The target was sarcosine oxidase subunit gamma from an unclassified Pararhizobium.

Target sequence: MDDILKDLQACPLDRVWVPGHYGAALTTEKSGITLERTTPTSLVQLSLFPGQEKKALTALKKQGIQAFPESGHADLATKLSIYSLGAGRYWLESAATDLHSSLASAIPAETGSVTDLSSALTALTVSGSDVTTVLAKGIAVDLHTQNFLVGKVAQTNVHHMPVMLVRLETNQFRLFAFSTYAESTLHWLENACRNHGFQRI

Starting binder sequence: SEFGLDFEELNSLSPEQQLQKLINLYNSAKDKGDRIAMLYHVETMMFFDPDAEEKLSDPELRKNFRKVKDYFQ

This is the structural model for those sequences.
């Protein structure tokens, strides 16, 4: 375990990320797919014991949280986004650097746990008119708009890598992946986009 | 999947059943000496329950879970 972790200790996409146009559409100013690194400043998991939701909401009123989204849905907002993963588990995302410390101070230990995921995950946003077709090559979730709505969240996999998938807009998805698999996830996405052409921004 | 994990099935299980299924997959990987699969299953345990350490009876698994959690903290 230690030797594997040492080999993966710093695998940010920065080293391999060169903006530009790639794949079949190398000569066009429009690529079919756009890829963007959208890793959040702060990402925190909140895990509540059963029946603690109301107590947690009371504690989180200072953070502007009025309600948790339904399981498998996100409440996407400029200052704070909430992803409901089911079974009392939520991811909270913010541009504020103090999200973890604020939530850890507000949530009593008997109510739930607060885990900082900010350095553990990388996020990629994938958009374009062909994006559903591309993602369907490696994601088993039915991505037809009527079955995976805007704001829907799924814990799933891309190829063999665990991801949290979010539909941001009809033709825009976001994937959160452990930083240990970020390069493999990007490699899979780019291979899936090869015949469509893609742009890194 | 390559690691024997079906996320649709996993997501249909209770938290306790999810963890036990991941423990079984970890132990299978351990019996094969597949350290990459072992890491994958520990990360998946943390993905579903970052507080699972206290629920793990195997001392080696608890130690590996703590190492992965500390790596991401």
């Amino acid at each position: 375990m230690d030797d594997i972790l040492k080999d993966l200790q710093a695998c940010p996409l920065d080293r391999v990320w060169v903006p530009g146009h790639y794949g079949a559409a190398l000569t066009t100013e429009k690529s079919g797919i756009t890829l963007e690194r959208t890793t959040p400043t702060s990402l925190v998991q909140l895990s509540l014991f059963p029946g603690q939701e109301k107590k947690a909401l009371t504690a989180l009123k200072k953070q502007g949280i009025q309600a948790f989204p339904e399981s498998g849905h996100a409440d996407l907002a400029t200052k704070l986004s909430i992803y409901s993963l089911g079974a009392g588990r939520y991811w909270l995302e913010s541009a504020a650097t103090d999200l973890h410390s604020s939530l850890a101070s507000a949530i009593p230990a008997e109510t739930g746990s607060v885990t900082d995921l900010s350095s553990a995950l990388t996020a990629l946003t994938v958009s374009g008119s062909d994006v559903t077709t591309v993602l369907a090559k490696g994601i088993a979730v039915d991505l037809h708009t009527q079955n995976f709505l805007v704001g829907k969240v799924a814990q799933t996999n891309v190829h063999h890598m665990p991801v949290m998938l979010v539909r941001l807009e009809t033709n825009q998805f976001r994937l959160f992946a452990f930083s240990t698999y970020a390069e493999s996830t990007l490699h899979w996405l780019e291979n899936a986009c090869r015949n469509h052409g893609f742009q890194r921004i | 999947s390559e690691f024997g994990l079906d996320f649709e099935e996993l997501n249909s299980l209770s938290p306790e059943q999810q963890l036990q299924k991941l423990i079984n997959l970890y132990n299978s990987a351990k019996d094969k000496g597949d350290r990459i699969a072992m890491l994958y299953h520990v990360e998946t345990m943390m993905f579903f329950d970052p507080d699972a350490e206290e629920k793990l009876s195997d001392p080696e698994l608890r130690k590996n879970f703590r190492k992965v959690k500390d790596y991401f903290q």

All structures and outcomes described here were predicted by computation, and none was measured.

## Trial 1: position 43

Mutating the binder from E to Y at position 43, in helix 3, gave a design that ranked worse than the start, which served as the initial reference. Neither could be placed reliably on the target, so contacts offered no explanation.

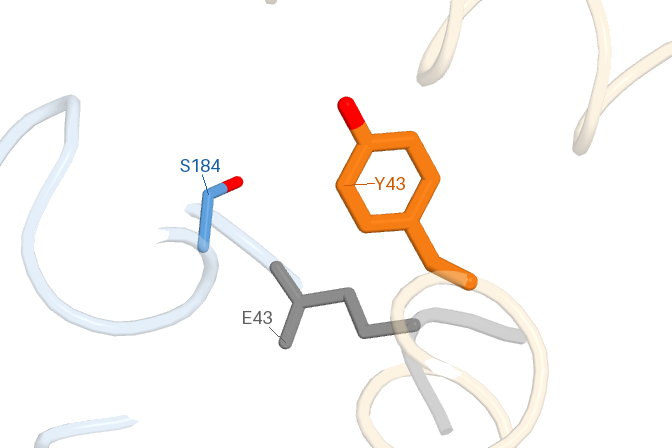
E to Y at position 43 near target S184, with the old binder overlaid on the new pose, the old side chain gray, the new one orange and the target blue. Throughout, dashed lines are the polar contacts of just the one model drawn; the text goes by what most predictions agree on, which may be fewer bonds.

## Trial 2: position 68

V to M at position 68, in helix 4, also ranked worse than the reference. The side chain grew longer while staying hydrophobic, but the binding mode remained uncertain, and the mutation was dropped.

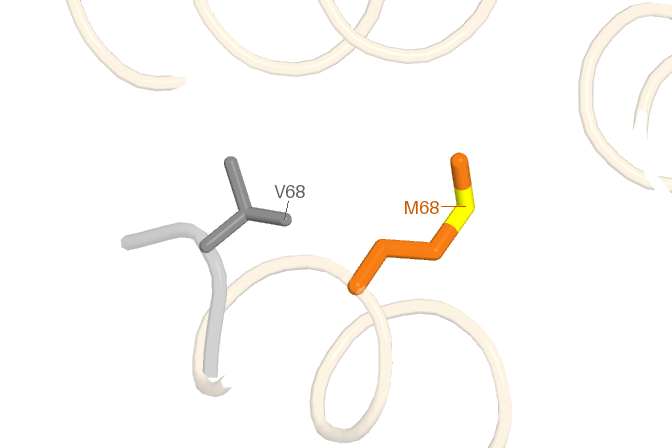
V to M at position 68, with the old binder overlaid on the new pose and no target residue close enough to draw.

## Trial 3: positions 2 and 7

With E to N at position 2, in the N-terminal loop, and F to L at position 7, in helix 1, the binder ranked worse. Removing a charge and an aromatic ring produced no dependable complex, and the two effects could not be separated.

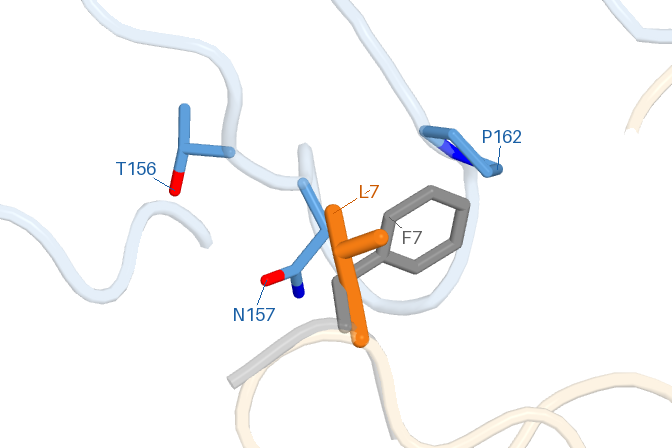
F to L at position 7 near target T156, N157 and P162, with the old binder overlaid on the new pose.

## Trial 4: positions 35 and 40

Two helix 3 mutations, R to Q at position 35 and Y to E at position 40, together ranked worse. Both made the binder more negative, but its placement was still too uncertain to interpret. The starting design remained the reference.

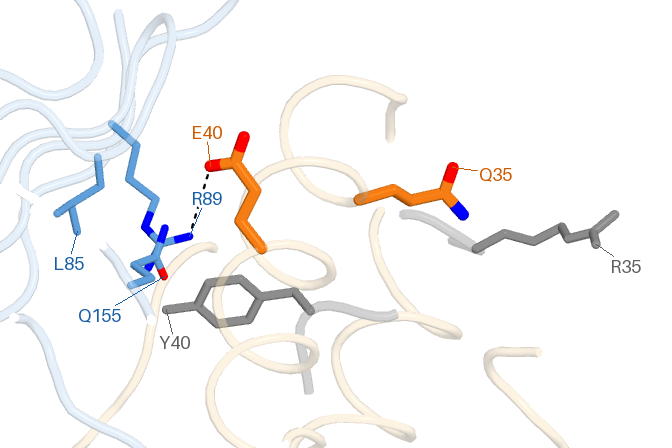
R to Q at position 35 and Y to E at position 40 with target L85, R89 and Q155, the old binder overlaid on the new pose.

## Trial 5: positions 36 and 47

The combination of I to E at position 36 and F to M at position 47, both in helix 3, ranked better and became the reference. A well-defined complex appeared for the first time. Binder M47 lay against target W91, P162, V163 and F178, and made a backbone hydrogen bond to target Q155, whereas binder E36 had no consistent partner. Flexible methionine plausibly suited this hydrophobic patch, although the trial could not apportion the credit.

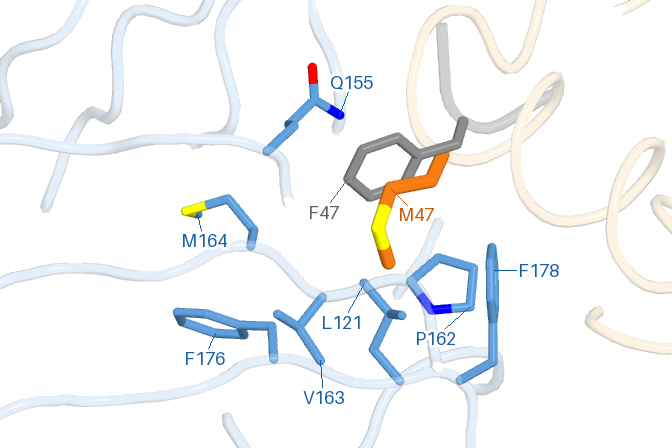
F to M at position 47 among target Q155, P162, V163 and F178.

## Trial 6: position 43

On the new reference, E to Y at position 43 ranked far better and was kept. Both side chains rested against target F178 and Y181, but the hydrogen bond moved from target Y181 to T180. Binder E2, R35 and M47 also gained contacts with target N157, I4 and Q155, respectively.

Tyrosine probably matched the aromatic surroundings better than a carboxylate while still offering a polar tip. The same mutation had ranked worse in trial 1, suggesting that its value depended on helix 3 already being seated.

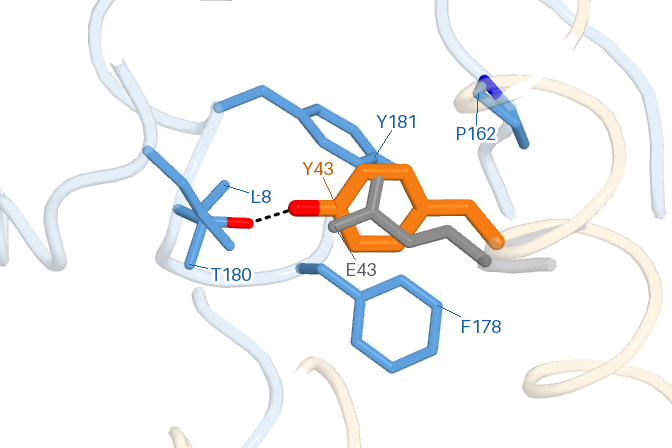
E to Y at position 43 beside target F178, T180 and Y181.

## Trial 7: position 2

A variant carrying E to Y at position 2 ranked worse than the reference. The glutamate had touched target N157 and H160 and hydrogen-bonded to the histidine, but the tyrosine found no lasting contact. A new hydrogen bond from binder N11 to the backbone of target Q155 apparently did not make up for releasing this end of the loop.

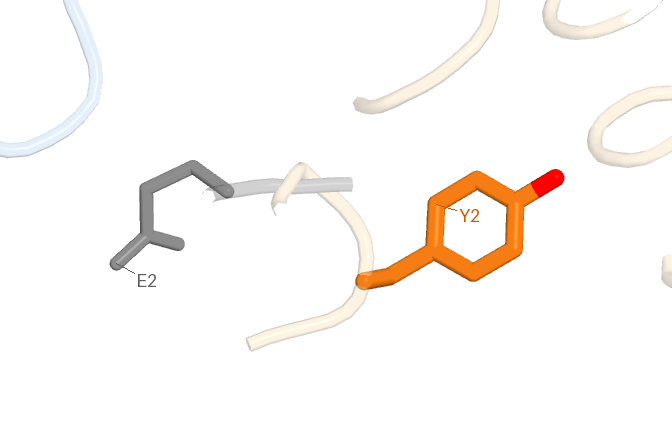
E to Y at position 2, with the old binder overlaid on the new pose and no target residue within drawing range.

## Trial 8: positions 43 and 47

Pairing Y to M at position 43 with M to F at position 47 made the design rank far worse. Binder M43 lay against target F178, T180 and Y181 but lacked the tyrosine's hydrogen bond to T180. Binder F47 reached target W91 while losing P162 and V163, and the backbone hydrogen bond from binder F48 to target Q45 disappeared. Gains elsewhere, including a salt bridge between binder R35 and target D7, did not compensate. Either mutation could have been responsible.

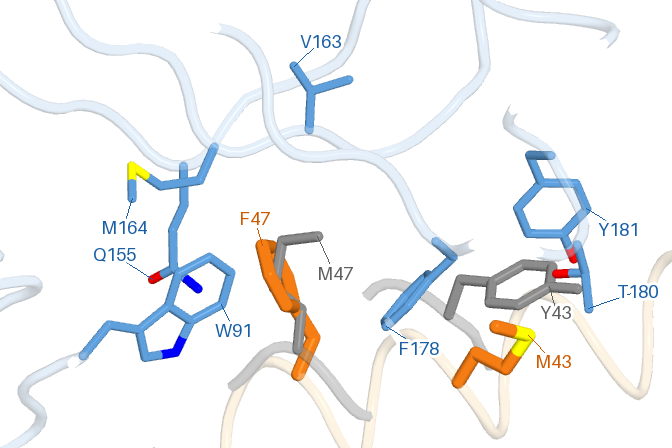
Y to M at position 43 and M to F at position 47 with target W91, Q155, F178, T180 and Y181.

## Trial 9: position 47

Alone, M to F at position 47 still ranked far worse. The ring again kept target Q155 and F178 and exchanged P162 and V163 for W91, and binder F48 again lost its bond to target Q45. A rigid ring seemed unable to follow the surface as methionine did. This isolated the importance of binder M47 but left the cost of methionine at position 43 unknown.

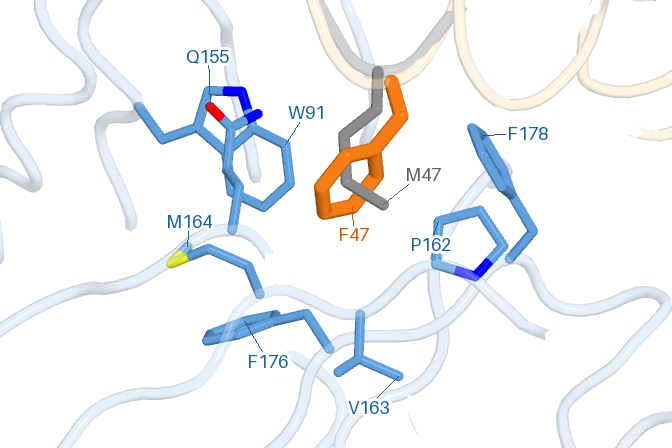
M to F at position 47 among target W91, Q155, P162, V163 and F178.

## Trial 10: positions 35 and 72

The binder ranked worse with R to Y at position 35 and F to K at position 72. Binder Y35 retained target I4 but lost the arginine's packing and hydrogen bond with target D3. In helix 4, binder K72 kept a backbone hydrogen bond with target S119 and added a bond to the backbone of target L121, yet gave up the phenylalanine's contacts with target A120, F178 and T180. That lost nonpolar packing may have mattered, but neither mutation was tested alone.

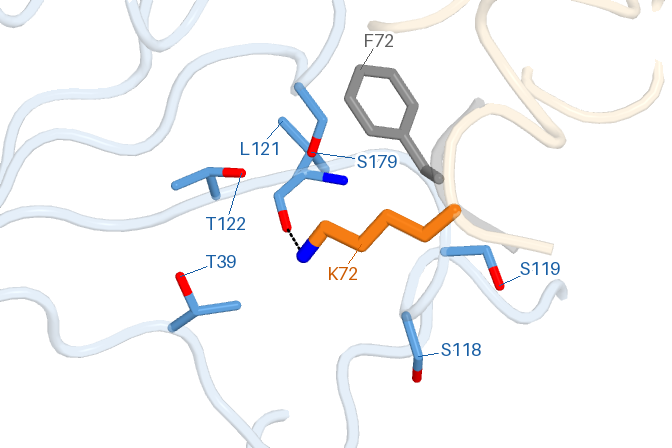
F to K at position 72 near target S119 and L121, with the old binder overlaid on the new pose.

## Trial 11: position 44

T to V at position 44, in helix 3, ranked better and was carried forward. Threonine had only grazed target P162, whereas valine packed against it. Exchanging a hydroxyl for a methyl group preserved the branched shape and probably gave the nonpolar proline ring a more suitable neighbor. Hydrogen bonds also formed from binder N11 to target R89 and from binder Y40 to target N157, although binder F3 and F7 lost some packing.

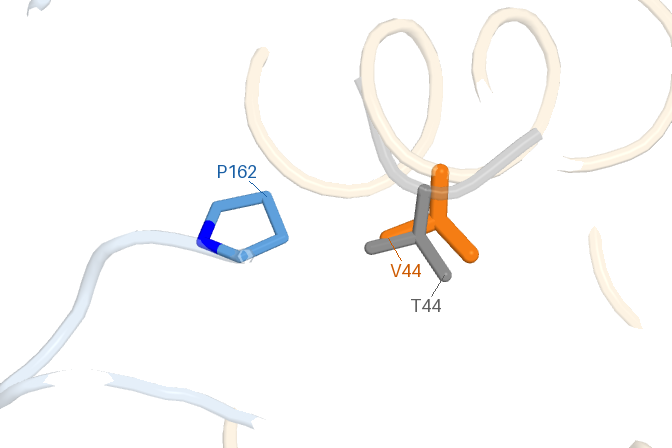
T to V at position 44 beside target P162.

## Trial 12: position 30

The ranking was essentially unchanged by K to R at position 30, in helix 2. Arginine reached target M1, where lysine had made no persistent contact. Touching a probably mobile chain end seemed to add little, and the reference kept its lysine.

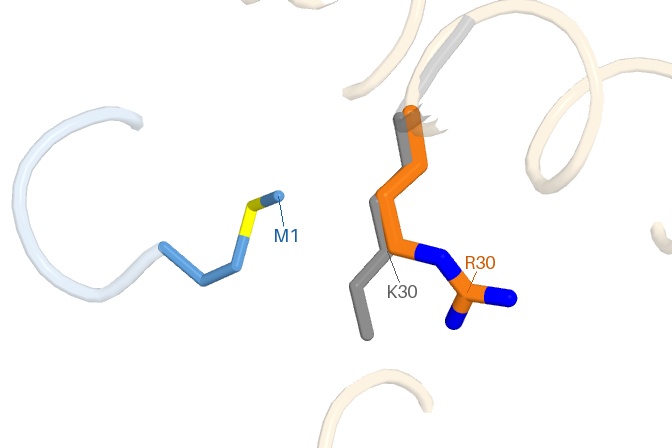
K to R at position 30 beside target M1.

## Trial 13: positions 2 and 40

Together, E to L at position 2 and Y to E at position 40 ranked far worse. Binder L2 merely brushed target H160, without the glutamate's hydrogen bond or its contact with target N157. Binder E40 lost the tyrosine's hydrogen bond to target N157 and its packing against N157 and P162. The binder also shifted, separating its V44 from target P162 and its M46 from target F178. Both original residues may have steadied the pose, though their shares were unresolved.

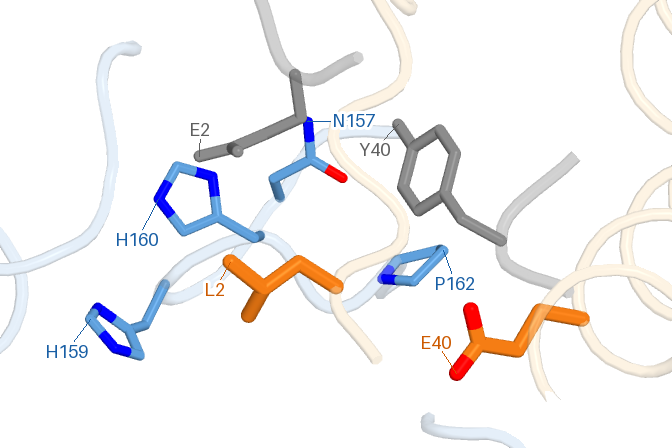
E to L at position 2 and Y to E at position 40 with target N157, H159, H160 and P162.

## Trial 14: position 45

Introducing M to I at position 45, in helix 3, produced a better-ranked design, which became the reference. Neither side chain engaged the target consistently, so direct contacts did not explain the gain. Elsewhere, binder Y40 and Y43 picked up target M161 and binder F3 regained target H160, while binder E60 left target M1. Isoleucine may have acted indirectly, through the binder's internal packing.

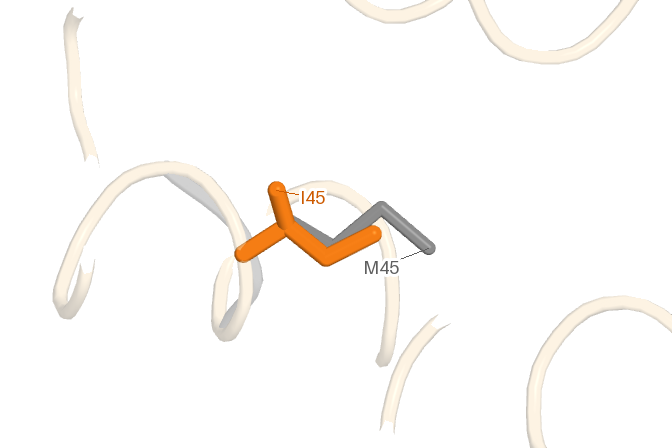
M to I at position 45, with no target residue near enough to show.

## Trial 15: position 2

Repeated on this reference, E to Y at position 2 again ranked worse. This time the tyrosine touched target H160 and preserved the hydrogen bond to it, so loss of that bond could not explain both results. Common to both was the loss of the glutamate's contact with target N157, along with its charge. Here binder Y40 and Y43 also lost target M161, despite some gains nearby.

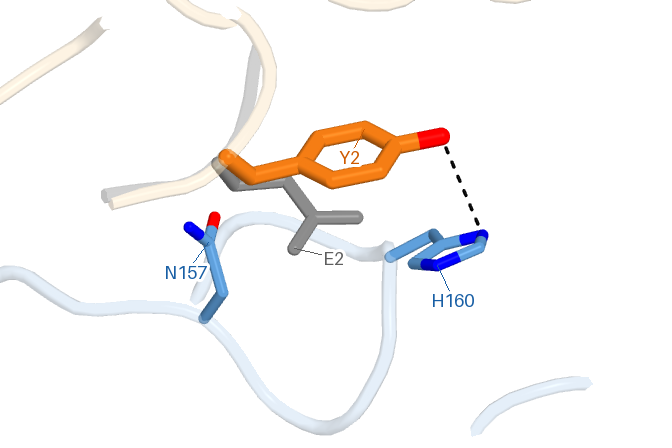
E to Y at position 2 beside target N157 and H160.

## Trial 16: position 47

With M to K at position 47, the design ranked far worse. Methionine had packed against target P162, V163 and F178 and made a backbone hydrogen bond to target R89, but the variant could no longer be placed reliably. Lysine is similarly long and flexible, so the likely cause was the cost of burying its charge in a hydrophobic patch.

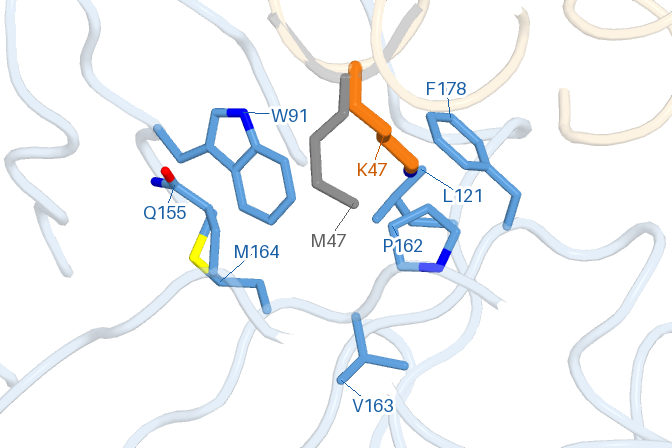
M to K at position 47 among target P162, V163 and F178, with the variant overlaid on the earlier pose.

## Trial 17: position 48

F to N at position 48, in helix 3, likewise ranked far worse. The phenylalanine had lain against target R89 and Q155, with a backbone hydrogen bond to target Q45, whereas the variant had no well-defined binding mode. Asparagine could in principle make the same backbone bond, which pointed to the broad nonpolar ring as the missing feature.

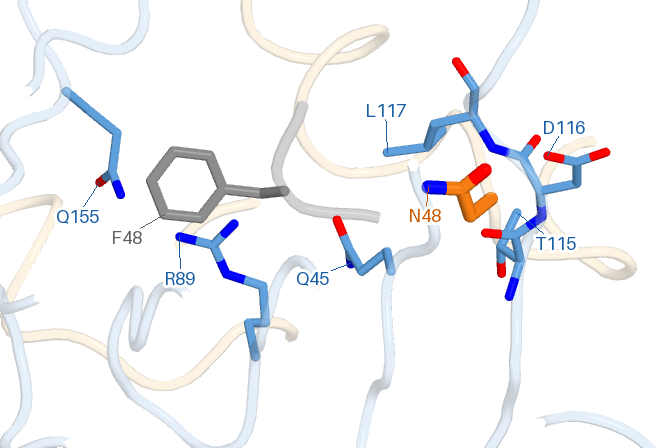
F to N at position 48 near target Q45, R89 and Q155, with the variant overlaid on the earlier pose.

## Trial 18: position 33

G to F at position 33, in the loop before helix 3, ranked about level with the reference and was not kept. Neither residue held a contact with the target, so the added ring apparently had nothing to contribute.

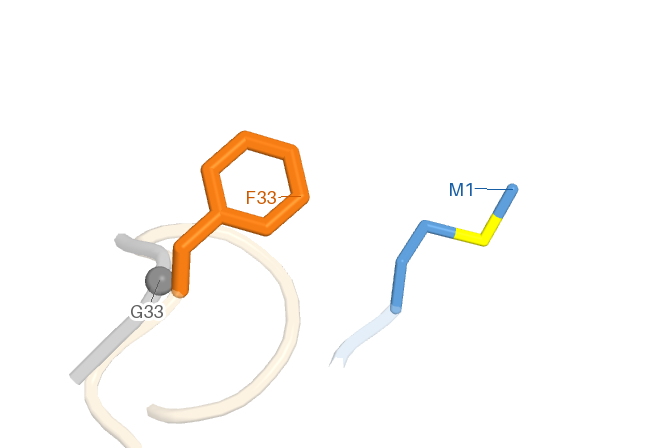
G to F at position 33 with target M1.

## The resulting design and the target's preferences

The best design overall came from trial 14. It carried I to E at position 36, E to Y at position 43, T to V at position 44, M to I at position 45 and F to M at position 47. It ranked far better than the start, and its interface was predicted with confidence.

Final binder sequence: SEFGLDFEELNSLSPEQQLQKLINLYNSAKDKGDREAMLYHVYVIMMFDPDAEEKLSDPELRKNFRKVKDYFQ

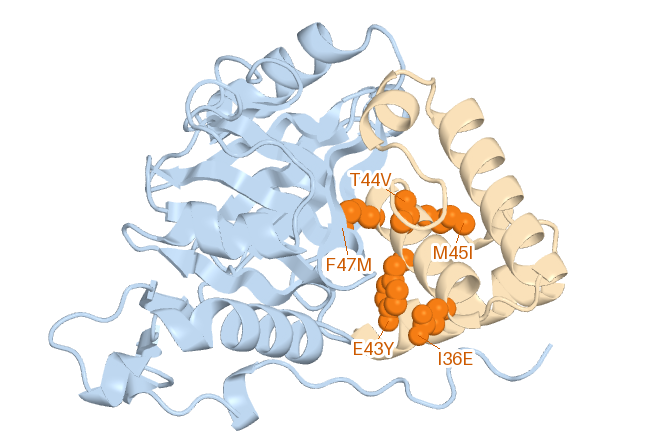
The whole final complex, with the target pale blue, the binder pale orange and side chains that differ from the start as orange spheres.

The predictions favored a binder that laid helix 3 across target M161, P162, V163 and F178. They preferred flexible, uncharged methionine at binder position 47, an aromatic ring at 48 against target R89 and Q155, and small, nonpolar valine at 44. Once the helix was seated, they favored tyrosine at 43, which combined aromatic packing with a hydrogen bond to target T180. Isoleucine at 45 helped without steady contact of its own.

Around this center, glutamate was preferred to tyrosine at binder position 2, beside target N157 and H160. Binder Y40, R35 and F72 also appeared worth retaining, although they were changed only in paired mutations. Binder helices 3 and 4 further covered target I4 and L5, contacts that the trials left largely untested.

The predictions most clearly disfavored phenylalanine or lysine at binder position 47 and asparagine at 48, and they gave no reward for larger side chains at peripheral positions 30 and 33. Overall, they favored closely fitting, uncharged side chains over the target's hydrophobic patch, with hydrogen bonds around its edge.